Q: The most distinctive residue at this site is a loop cysteine, which in this enzyme family helps hold the catalytic metal. The target is peptide deformylase from Deinococci: MILPIRLFGDPILRKISSPIQVFDDNLEVLATNMIETMYHYNGVGLAAPQIGLGKSIFIAIEPKDSEETQEQEDAKEPETIAEKREAFGILKEHVIINPKIVSRSGEALGLEGCLSLPALTAENVERAESIVLEFQNIKGQKETIAASGYFARIIQHEYDHLKGRLFFERLSLEQKKEFLETNRQDLAEFQREAKAMLKELKQKPQNFHIS

The starting minibinder has 77 residues: ETVHRRHIRLALERMLQALLEGDFKEAERFYKSVMVHDLAALKAYLKRLLKDPELSPEQKRVAQRFLRSARRDYVPM

The predicted pose of the binder on its target:
Amino acid sequence: MILPIRLFGDPILRKISSPIQVFDDNLEVLATNMIETMYHYNGVGLAAPQIGLGKSIFIAIEPKDSEETQEQEDAKEPETIAEKREAFGILKEHVIINPKIVSRSGEALGLEGCLSLPALTAENVERAESIVLEFQNIKGQKETIAASGYFARIIQHEYDHLKGRLFFERLSLEQKKEFLETNRQDLAEFQREAKAMLKELKQKPQNFHIS
Amino acid sequence: ETVHRRHIRLALERMLQALLEGDFKEAERFYKSVMVHDLAALKAYLKRLLKDPELSPEQKRVAQRFLRSARRDYVPM
């Protein structure tokens, strides 16, 4: 099932997410729907607040080793999940529950976009170059990932969503001011659209059954 | 039409407006934004622009460079 993406201005995006305590079939259904939703919107990550749930779960794609690939001019754009996995060079989708970044090293600036801020991007988003992440898998078993580069960037972006932080907050003060001014009209429109979405959801509330 | 598709279309229209005004830095900014968020929509739009009689030869050369350079470097998180 494709879930509605919550937009900038929705209060859920600013809340600190709660731990997941019960690892049951409802959680597996949620993770499946989040993966489908992420692929539908051509994302490499998706956090539960972005689909209206204040719980500590996100999806992060681990890319294969990044070499720039030349696409043929007439190549058909991928449509199915299997086609997108191949075209995006995806090694694995990770379901990350109750995460904690336990170490960070190095620094990197990079380009980021977010499904909750459609058609917006920022260059020079600051992240650690490498991280060590402790988390629980879908069965509630403890796991650890050491990540670097783009994969580490994806994880840190999604981790920030669980803390109510958006990517433009990782810009320098000057670049954040420029981002907000340059995009003020789009951000205002997102806030209006978020308000409209909340009004509709009050009429048909979501219930994920996640404890 | 979803909210996401509407914002992608608006960004593409802004890219075109910037091209028509000769503001190629601004055009490139929107090009990168759409490339990140919807590469398929970007390529389709650029192909249509190359047939648009309103674009000057210079504007078409920029659009053609955008189309040649369009690739999957980043996707949204």
């Amino acid at each position: 099932m494709i879930l509605p993406i919550r937009l900038f201005g929705d209060p859920i995006l600013r809340k600190i997410s709660s731990p997941i305590q019960v690892f049951d079939d409802n959680l597996e259904v949620l993770a499946t729907n989040m993966i489908e939703t992420m692929y539908h919107y051509n994302g490499v990550g998706l956090a539960a607040p972005q689909i209206g749930l204040g719980k500590s779960i996100f999806i992060a794609i681990e890319p294969k080793d990044s070499e720039e690939t030349q696409e043929q001019e007439d190549a058909k754009e991928p449509e199915t999940i299997a086609e997108k996995r191949e075209a995006f060079g995806i090694l694995k989708e990770h379901v990350i529950i109750n995460p904690k970044i336990v170490s960070r090293s190095g620094e990197a600036l990079g380009l980021e976009g977010c499904l909750s801020l459609p058609a917006l991007t920022a260059e020079n988003v600051e992240r650690a170059e490498s991280i060590v992440l402790e988390f629980q898998n879908i069965k509630g078993q403890k796991e650890t990932i050491a990540a670097s580069g783009y994969f580490a960037r994806i994880i840190q972006h999604e981790y920030d969503h669980l803390k109510g932080r958006l990517f433009f907050e990782r810009l320098s003060l000057e670049q954040k001011k420029e981002f907000l001014e340059t995009n003020r009209q789009d951000l205002a429109e997102f806030q209006r659209e978020a308000k409209a979405m909340l009004k509709e959801l009050k009429q048909k509330p979501q219930n994920f059954h996640i404890s | 039409e979803t909210v996401h598709r509407r914002h992608i279309r608006l960004a593409l229209e802004r890219m075109l407006q910037a091209l028509l005004e000769g503001d190629f830095k601004e055009a490139e900014r929107f090009y990168k934004s759409v490339m990140v968020h919807d590469l398929a929509a970007l390529k389709a739009y650029l192909k249509r622009l190359l047939k648009d009689p309103e674009l000057s030869p210079e504007q078409k050369r920029v659009a053609q460079r955008f189309l040649r350079s369009a690739r999957r470097d980043y996707v949204p998180m």

How are its substitutions judged?

A: Each candidate is compared with the parent sequence, the best design so far. All structures and outcomes are computed predictions, untested by experiment.

Q: How do D38M, L39R and Y74R change affinity for the target?

A: Predicted affinity stays about the same, so the parent sequence stands. In the binder's tail, position 74 moves from target L111 to Y150. R39 in helix 3 makes a backbone hydrogen bond to target E77, which M38 only grazes. The whole pose shifts, obscuring individual effects.

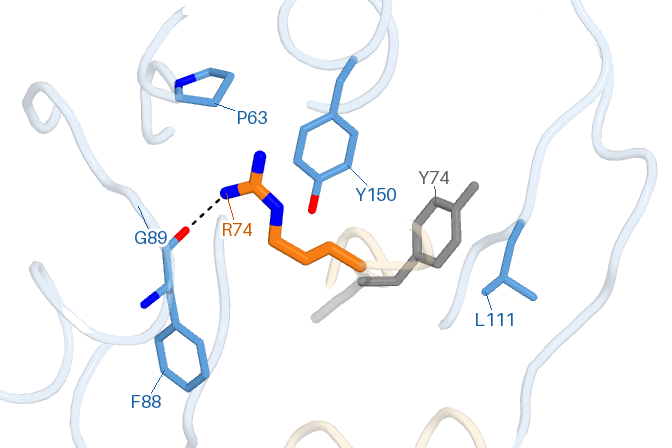
Y74R, with the old side chain gray, the new one orange, and target residues including F88, L111 and Y150 blue. Each close-up shows one of several predicted models, with close polar atoms joined by dashes; the text counts only contacts that most of the models share.

Q: Would the R14E, V36F candidate bind less well than the parent sequence?

A: Yes, it is predicted to bind less well. Reversing the charge in helix 1 removes a salt bridge to target D186. F36 in helix 2 keeps target L111 and T121 and adds E112 and G113. The lost bridge is a plausible cause, though neither substitution is isolated.

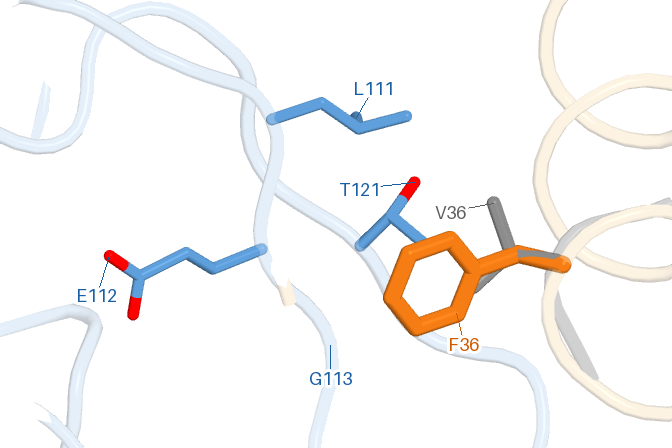
V36F beside target L111, E112, G113 and T121.

Q: Does binding get worse or better with K32I?

A: Better, the predictions say, and K32I is carried forward. This helix 2 position trades a salt bridge with target E123 for packing against L111. Covering that leucine may be worth more than an exposed charge pair.

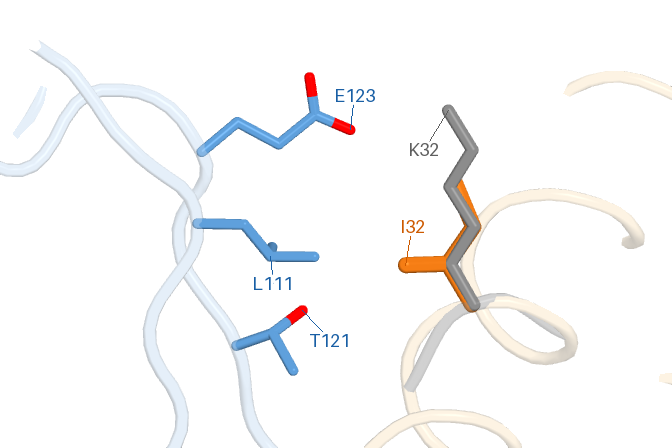
K32I with target L111, T121 and E123.

Q: What is the expected outcome of I8T, A11G and R14N?

A: Binding is expected to be greatly impaired. In the parent sequence, these helix 1 residues respectively rest against target A119, graze it, and pair with D186. The candidate has no reliable pose, so its contacts cannot explain the drop, although glycine generally destabilizes helices.

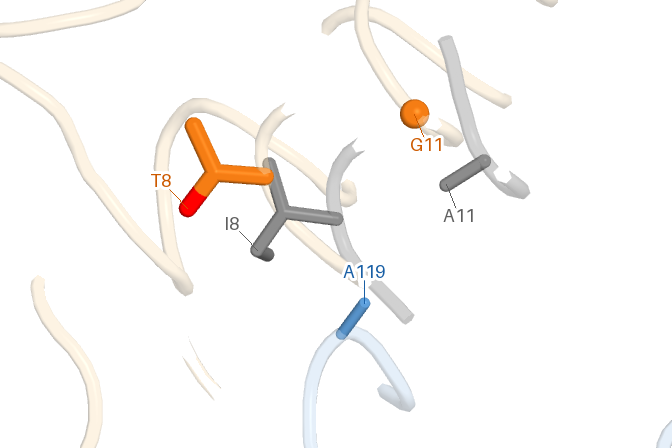
I8T and A11G near target A119.

Q: How do I8L and H37N change affinity?

A: They lower predicted affinity sharply. L8 still meets target A119. In helix 2, however, H37 lies against target G113, P118 and A119 and hydrogen-bonds to the backbone of A119 and L120, whereas N37 makes only glancing contacts. Losing the ring probably leaves this spot underfilled.

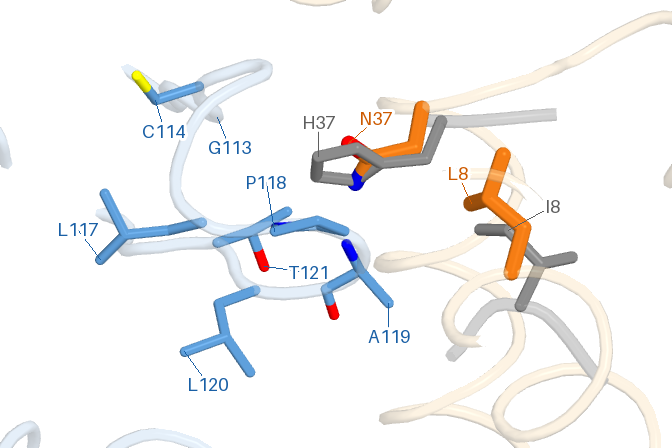
H37N and I8L with target G113, P118, A119 and L120.

Q: Would H7R bind less well than the parent sequence?

A: Yes, weaker binding is predicted. Arginine keeps this helix 1 position against target P118, E189 and F190, and forms salt bridges with D186, E189 and E193. Those apparently fail to replace the compact ring's packing and hydrogen bond at target E193.

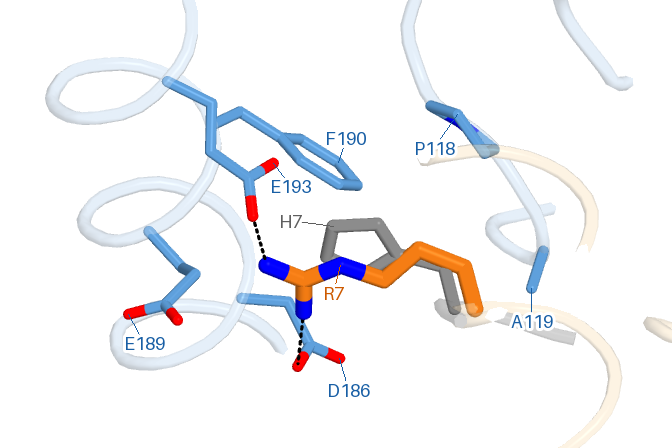
H7R among target P118, D186, E189, F190 and E193.

Q: Is binding worse or better with V3I?

A: Most likely neither, by prediction, so V3 stays. Both side chains, early in helix 1, touch target L7 and E193, and the extra carbon finds no new partner.

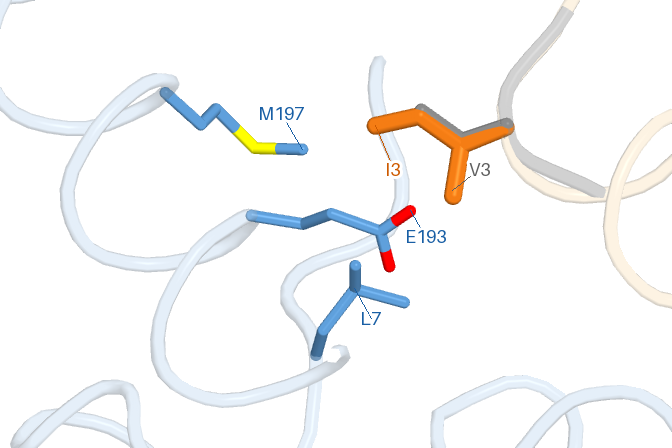
V3I with target L7, E193 and M197.

Q: What outcome is expected from L10G and S33T?

A: Predicted binding is impaired. In helix 2, S33 hydrogen-bonds to target T121 and the A119 backbone, while T33 merely packs there. G10 gives up a faint contact with target D186 and may loosen helix 1. Either substitution could be responsible.

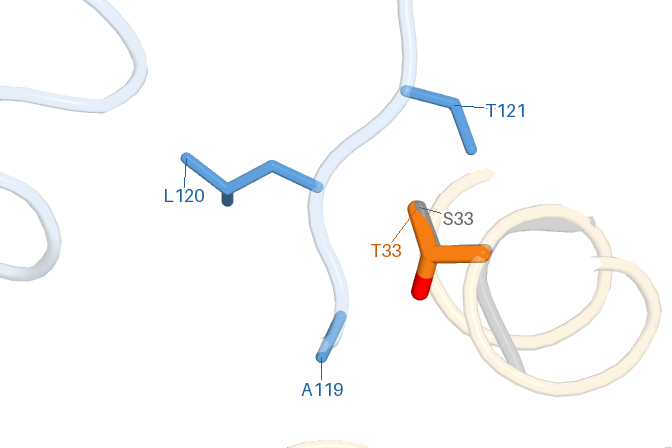
S33T beside target A119, L120 and T121.

Q: What do E1R, R72H and V75L do to affinity?

A: They leave predicted affinity about level and are not kept. In the tail, H72 retains target F88 but loses salt bridges to E71 and E77, while L75 adds contact with F88. The binder's R1 only brushes target Y41. These changes may cancel, or each may matter little.

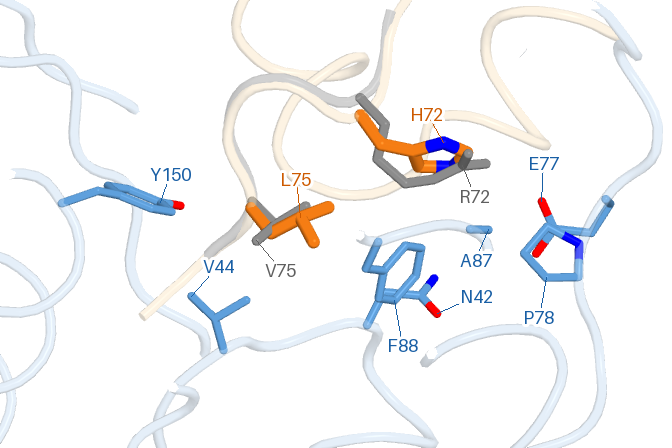
R72H and V75L with target V44, E77, F88 and Y150.

Q: Would S33N with A40G bind less well than the parent sequence?

A: No, it is predicted to bind better, and both are carried forward. N33 keeps serine's hydrogen bonds, adds one to the backbone of target T121, and nestles against A119 and L120. G40 in helix 3 loses most of its contact with target E77. The amide's fit to exposed backbone seems the likelier cause, though it is not isolated.

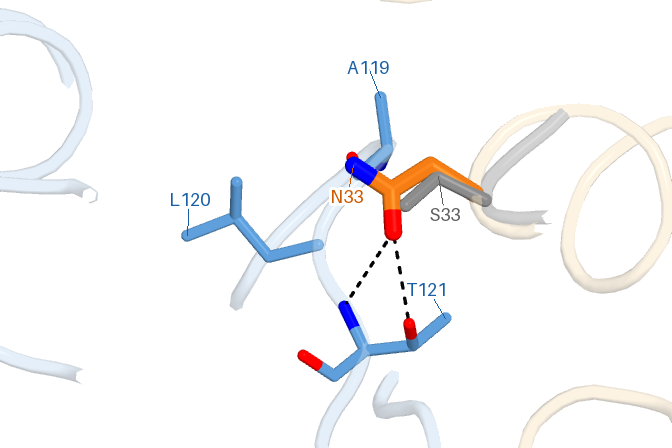
S33N beside target A119, L120 and T121.

Q: Does binding get worse or better with H4F and A11L?

A: Much worse, according to the predictions. In helix 1, F4 cannot make histidine's hydrogen bond to the backbone of target L115, and it loses target I5. L11 presses on target A119, while binder I8 loses that contact. Both the missing bond and the added bulk may contribute.

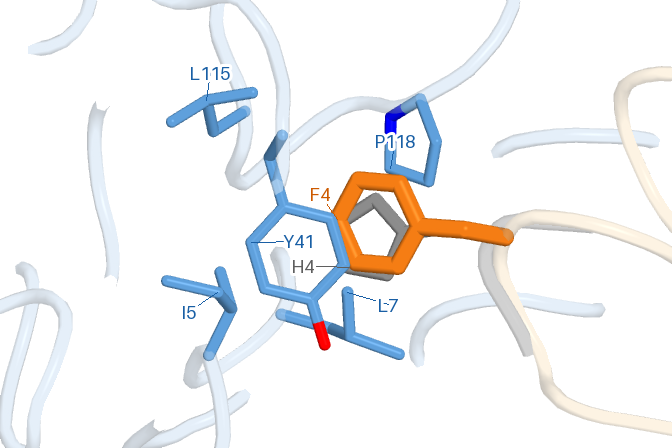
H4F with target I5, Y41, L115 and P118.

Q: What is expected of L16K, H37F and V75H relative to the parent sequence?

A: Binding is expected to improve, and all three are carried forward. F37 gives up histidine's hydrogen bonds but spreads across target G113, C114 and L115 as well as P118 and A119, with a backbone hydrogen bond to N42. H75 keeps target V44, gains F88 and loses a backbone bond to Y150. K16 in helix 1 has no lasting target contact. Broader ring packing may explain the gain, but the credit belongs to the set.

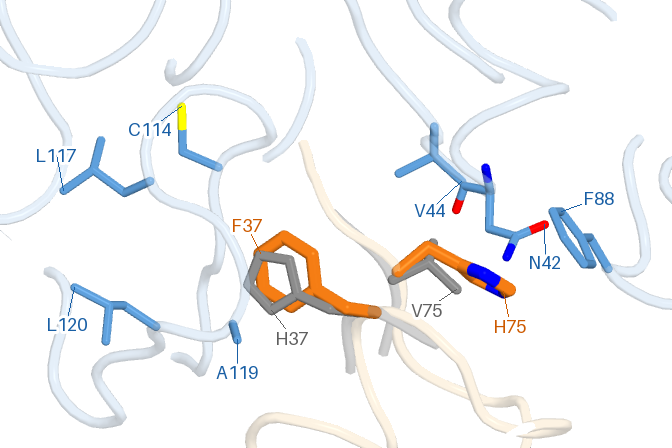
H37F and V75H with target N42, V44, F88, C114 and A119.

Q: How does R29V change affinity?

A: Predicted affinity hardly moves, and R29 stays. Valine removes a hydrogen bond from helix 2 to target N183, suggesting that this bond contributes little.

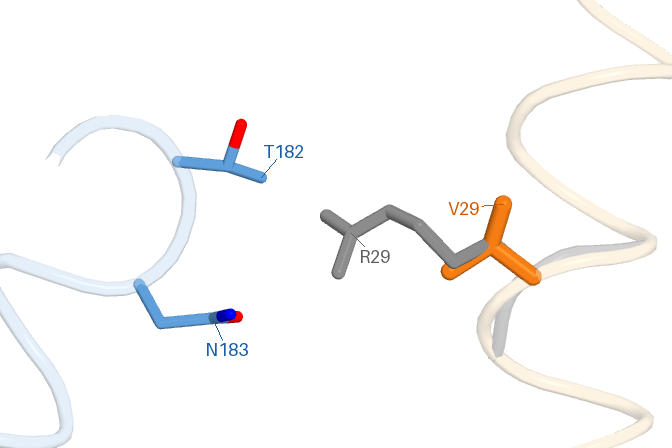
R29V near target T182 and N183.

Q: Would K43D, R68L and R72G weaken binding?

A: No, the candidate is predicted to bind about as well, and the parent sequence stands. Positions 43 in helix 3 and 72 in the tail both lose salt bridges to target E71 and E77, and G72 also leaves target P78, A87 and F88. Position 68 in helix 4 loses only a slight touch on target E73. The acidic loop may be too exposed to reward charge pairing.

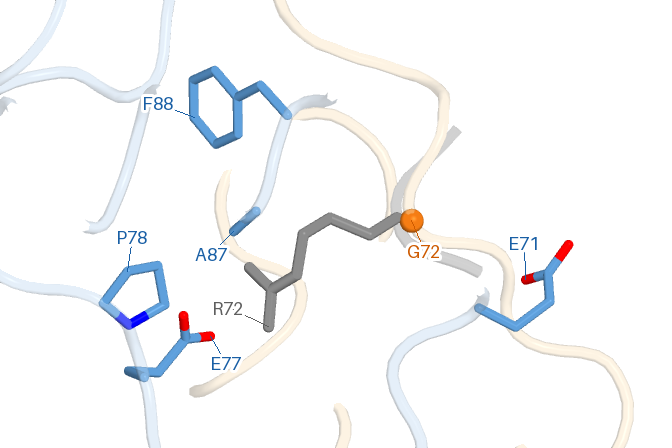
R72G with target E71, E77, P78, A87 and F88.

Q: Is binding worse or better with K43R, R68K and P76V?

A: Neither, by prediction, so none is kept. R43 preserves the bridges to target E71 and E77, and K68 has no stable partner. In the tail, V76 trades target G43 for G113 and C114 while retaining L115 and the backbone pairing with V44, which may matter more than the side chain.

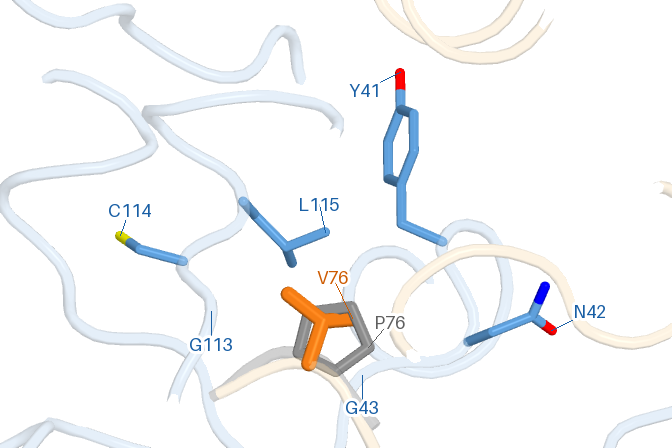
P76V with target G43, G113, C114 and L115.

Q: What is the expected outcome of I32V and Q64F?

A: Predicted binding is comparable, leaving the parent sequence in place. V32 still covers target L111, so a smaller branched hydrophobe seems sufficient. Position 64 in helix 4 makes no sustained target contact either way.

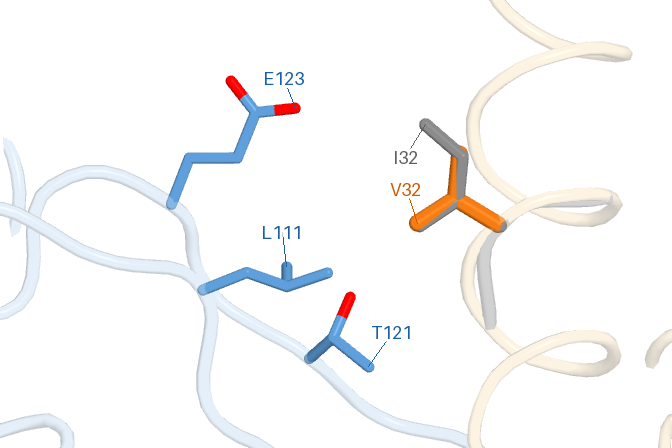
I32V with target L111, T121 and E123.

Q: How does V36A change affinity?

A: Computed affinity is about unchanged, and V36 stays. Alanine loses target L111 and scarcely reaches T121, so valine's packing appears dispensable here.

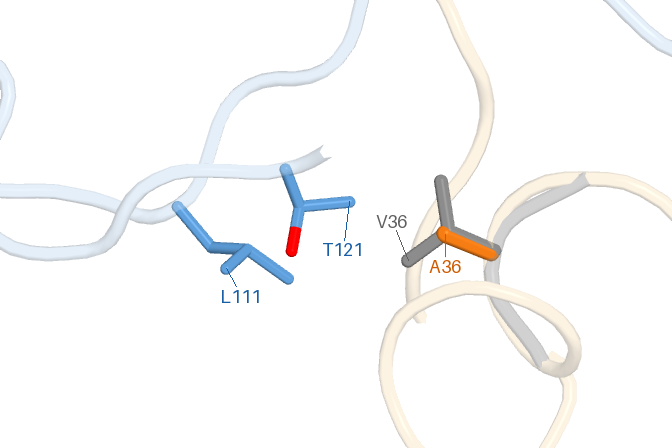
V36A beside target L111 and T121.

Q: Would R68Y with M77K bind less well than the parent sequence?

A: Yes, it is expected to bind less well. The binder's terminal M77 sits among target E112, Y150, R153, I154 and H157 and pairs its backbone with G113. K77 retains only target Y150, probably because a charged tip suits this pocket poorly. Y68 has no lasting target contact, making it the less likely cause.

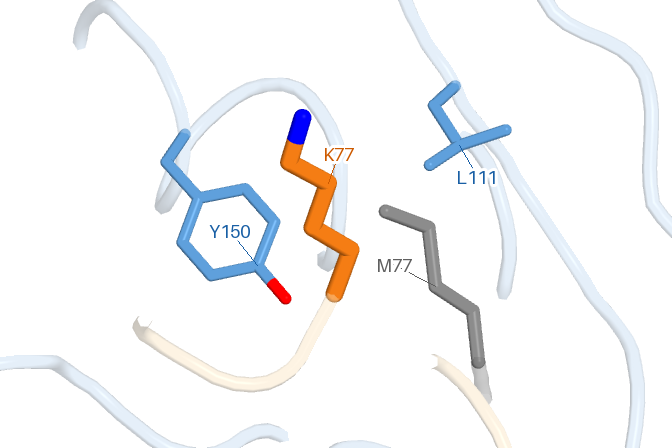
M77K, with the old binder laid onto the new pose, beside target L111 and Y150.

Q: Which design is best overall?

A: The one carrying L16K, K32I, S33N, H37F, A40G and V75H. It is predicted to bind far better than the start, with a confidently modelled interface: ETVHRRHIRLALERMKQALLEGDFKEAERFYINVMVFDLGALKAYLKRLLKDPELSPEQKRVAQRFLRSARRDYHPM

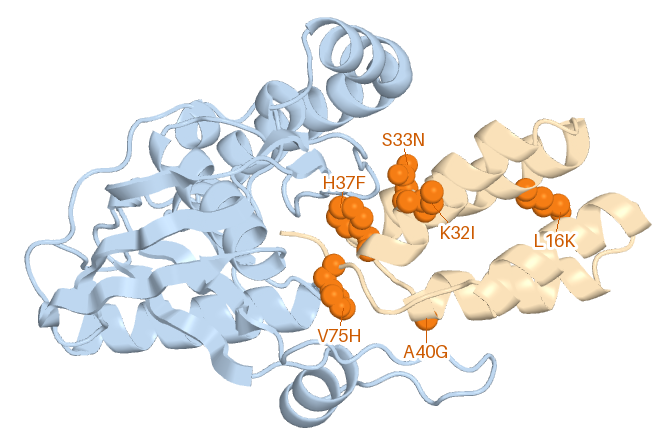
The final complex, with the target pale blue, the binder pale orange, and side chains that differ from the start as orange spheres.

Q: What does this target want from a binder?

A: The predictions favor a close fit between helix 2 and the target loop from L111 to T121. That means a branched hydrophobe at binder position 32, a hydrogen-bonding amide at 33 and an aromatic ring at 37, though only the gain at 32 is isolated.

In helix 1, they favor histidines at 4 and 7, alanine at 11, and arginine at 14 facing target D186. In the tail, they favor methionine at 77, with position 76 pairing its backbone with target V44.

They disfavor arginine at 7 and, on evidence from combined substitutions, glycines in helix 1, threonine at 33, asparagine at 37 and lysine at 77. Salt bridges to target E71 and E77 appear to offer little.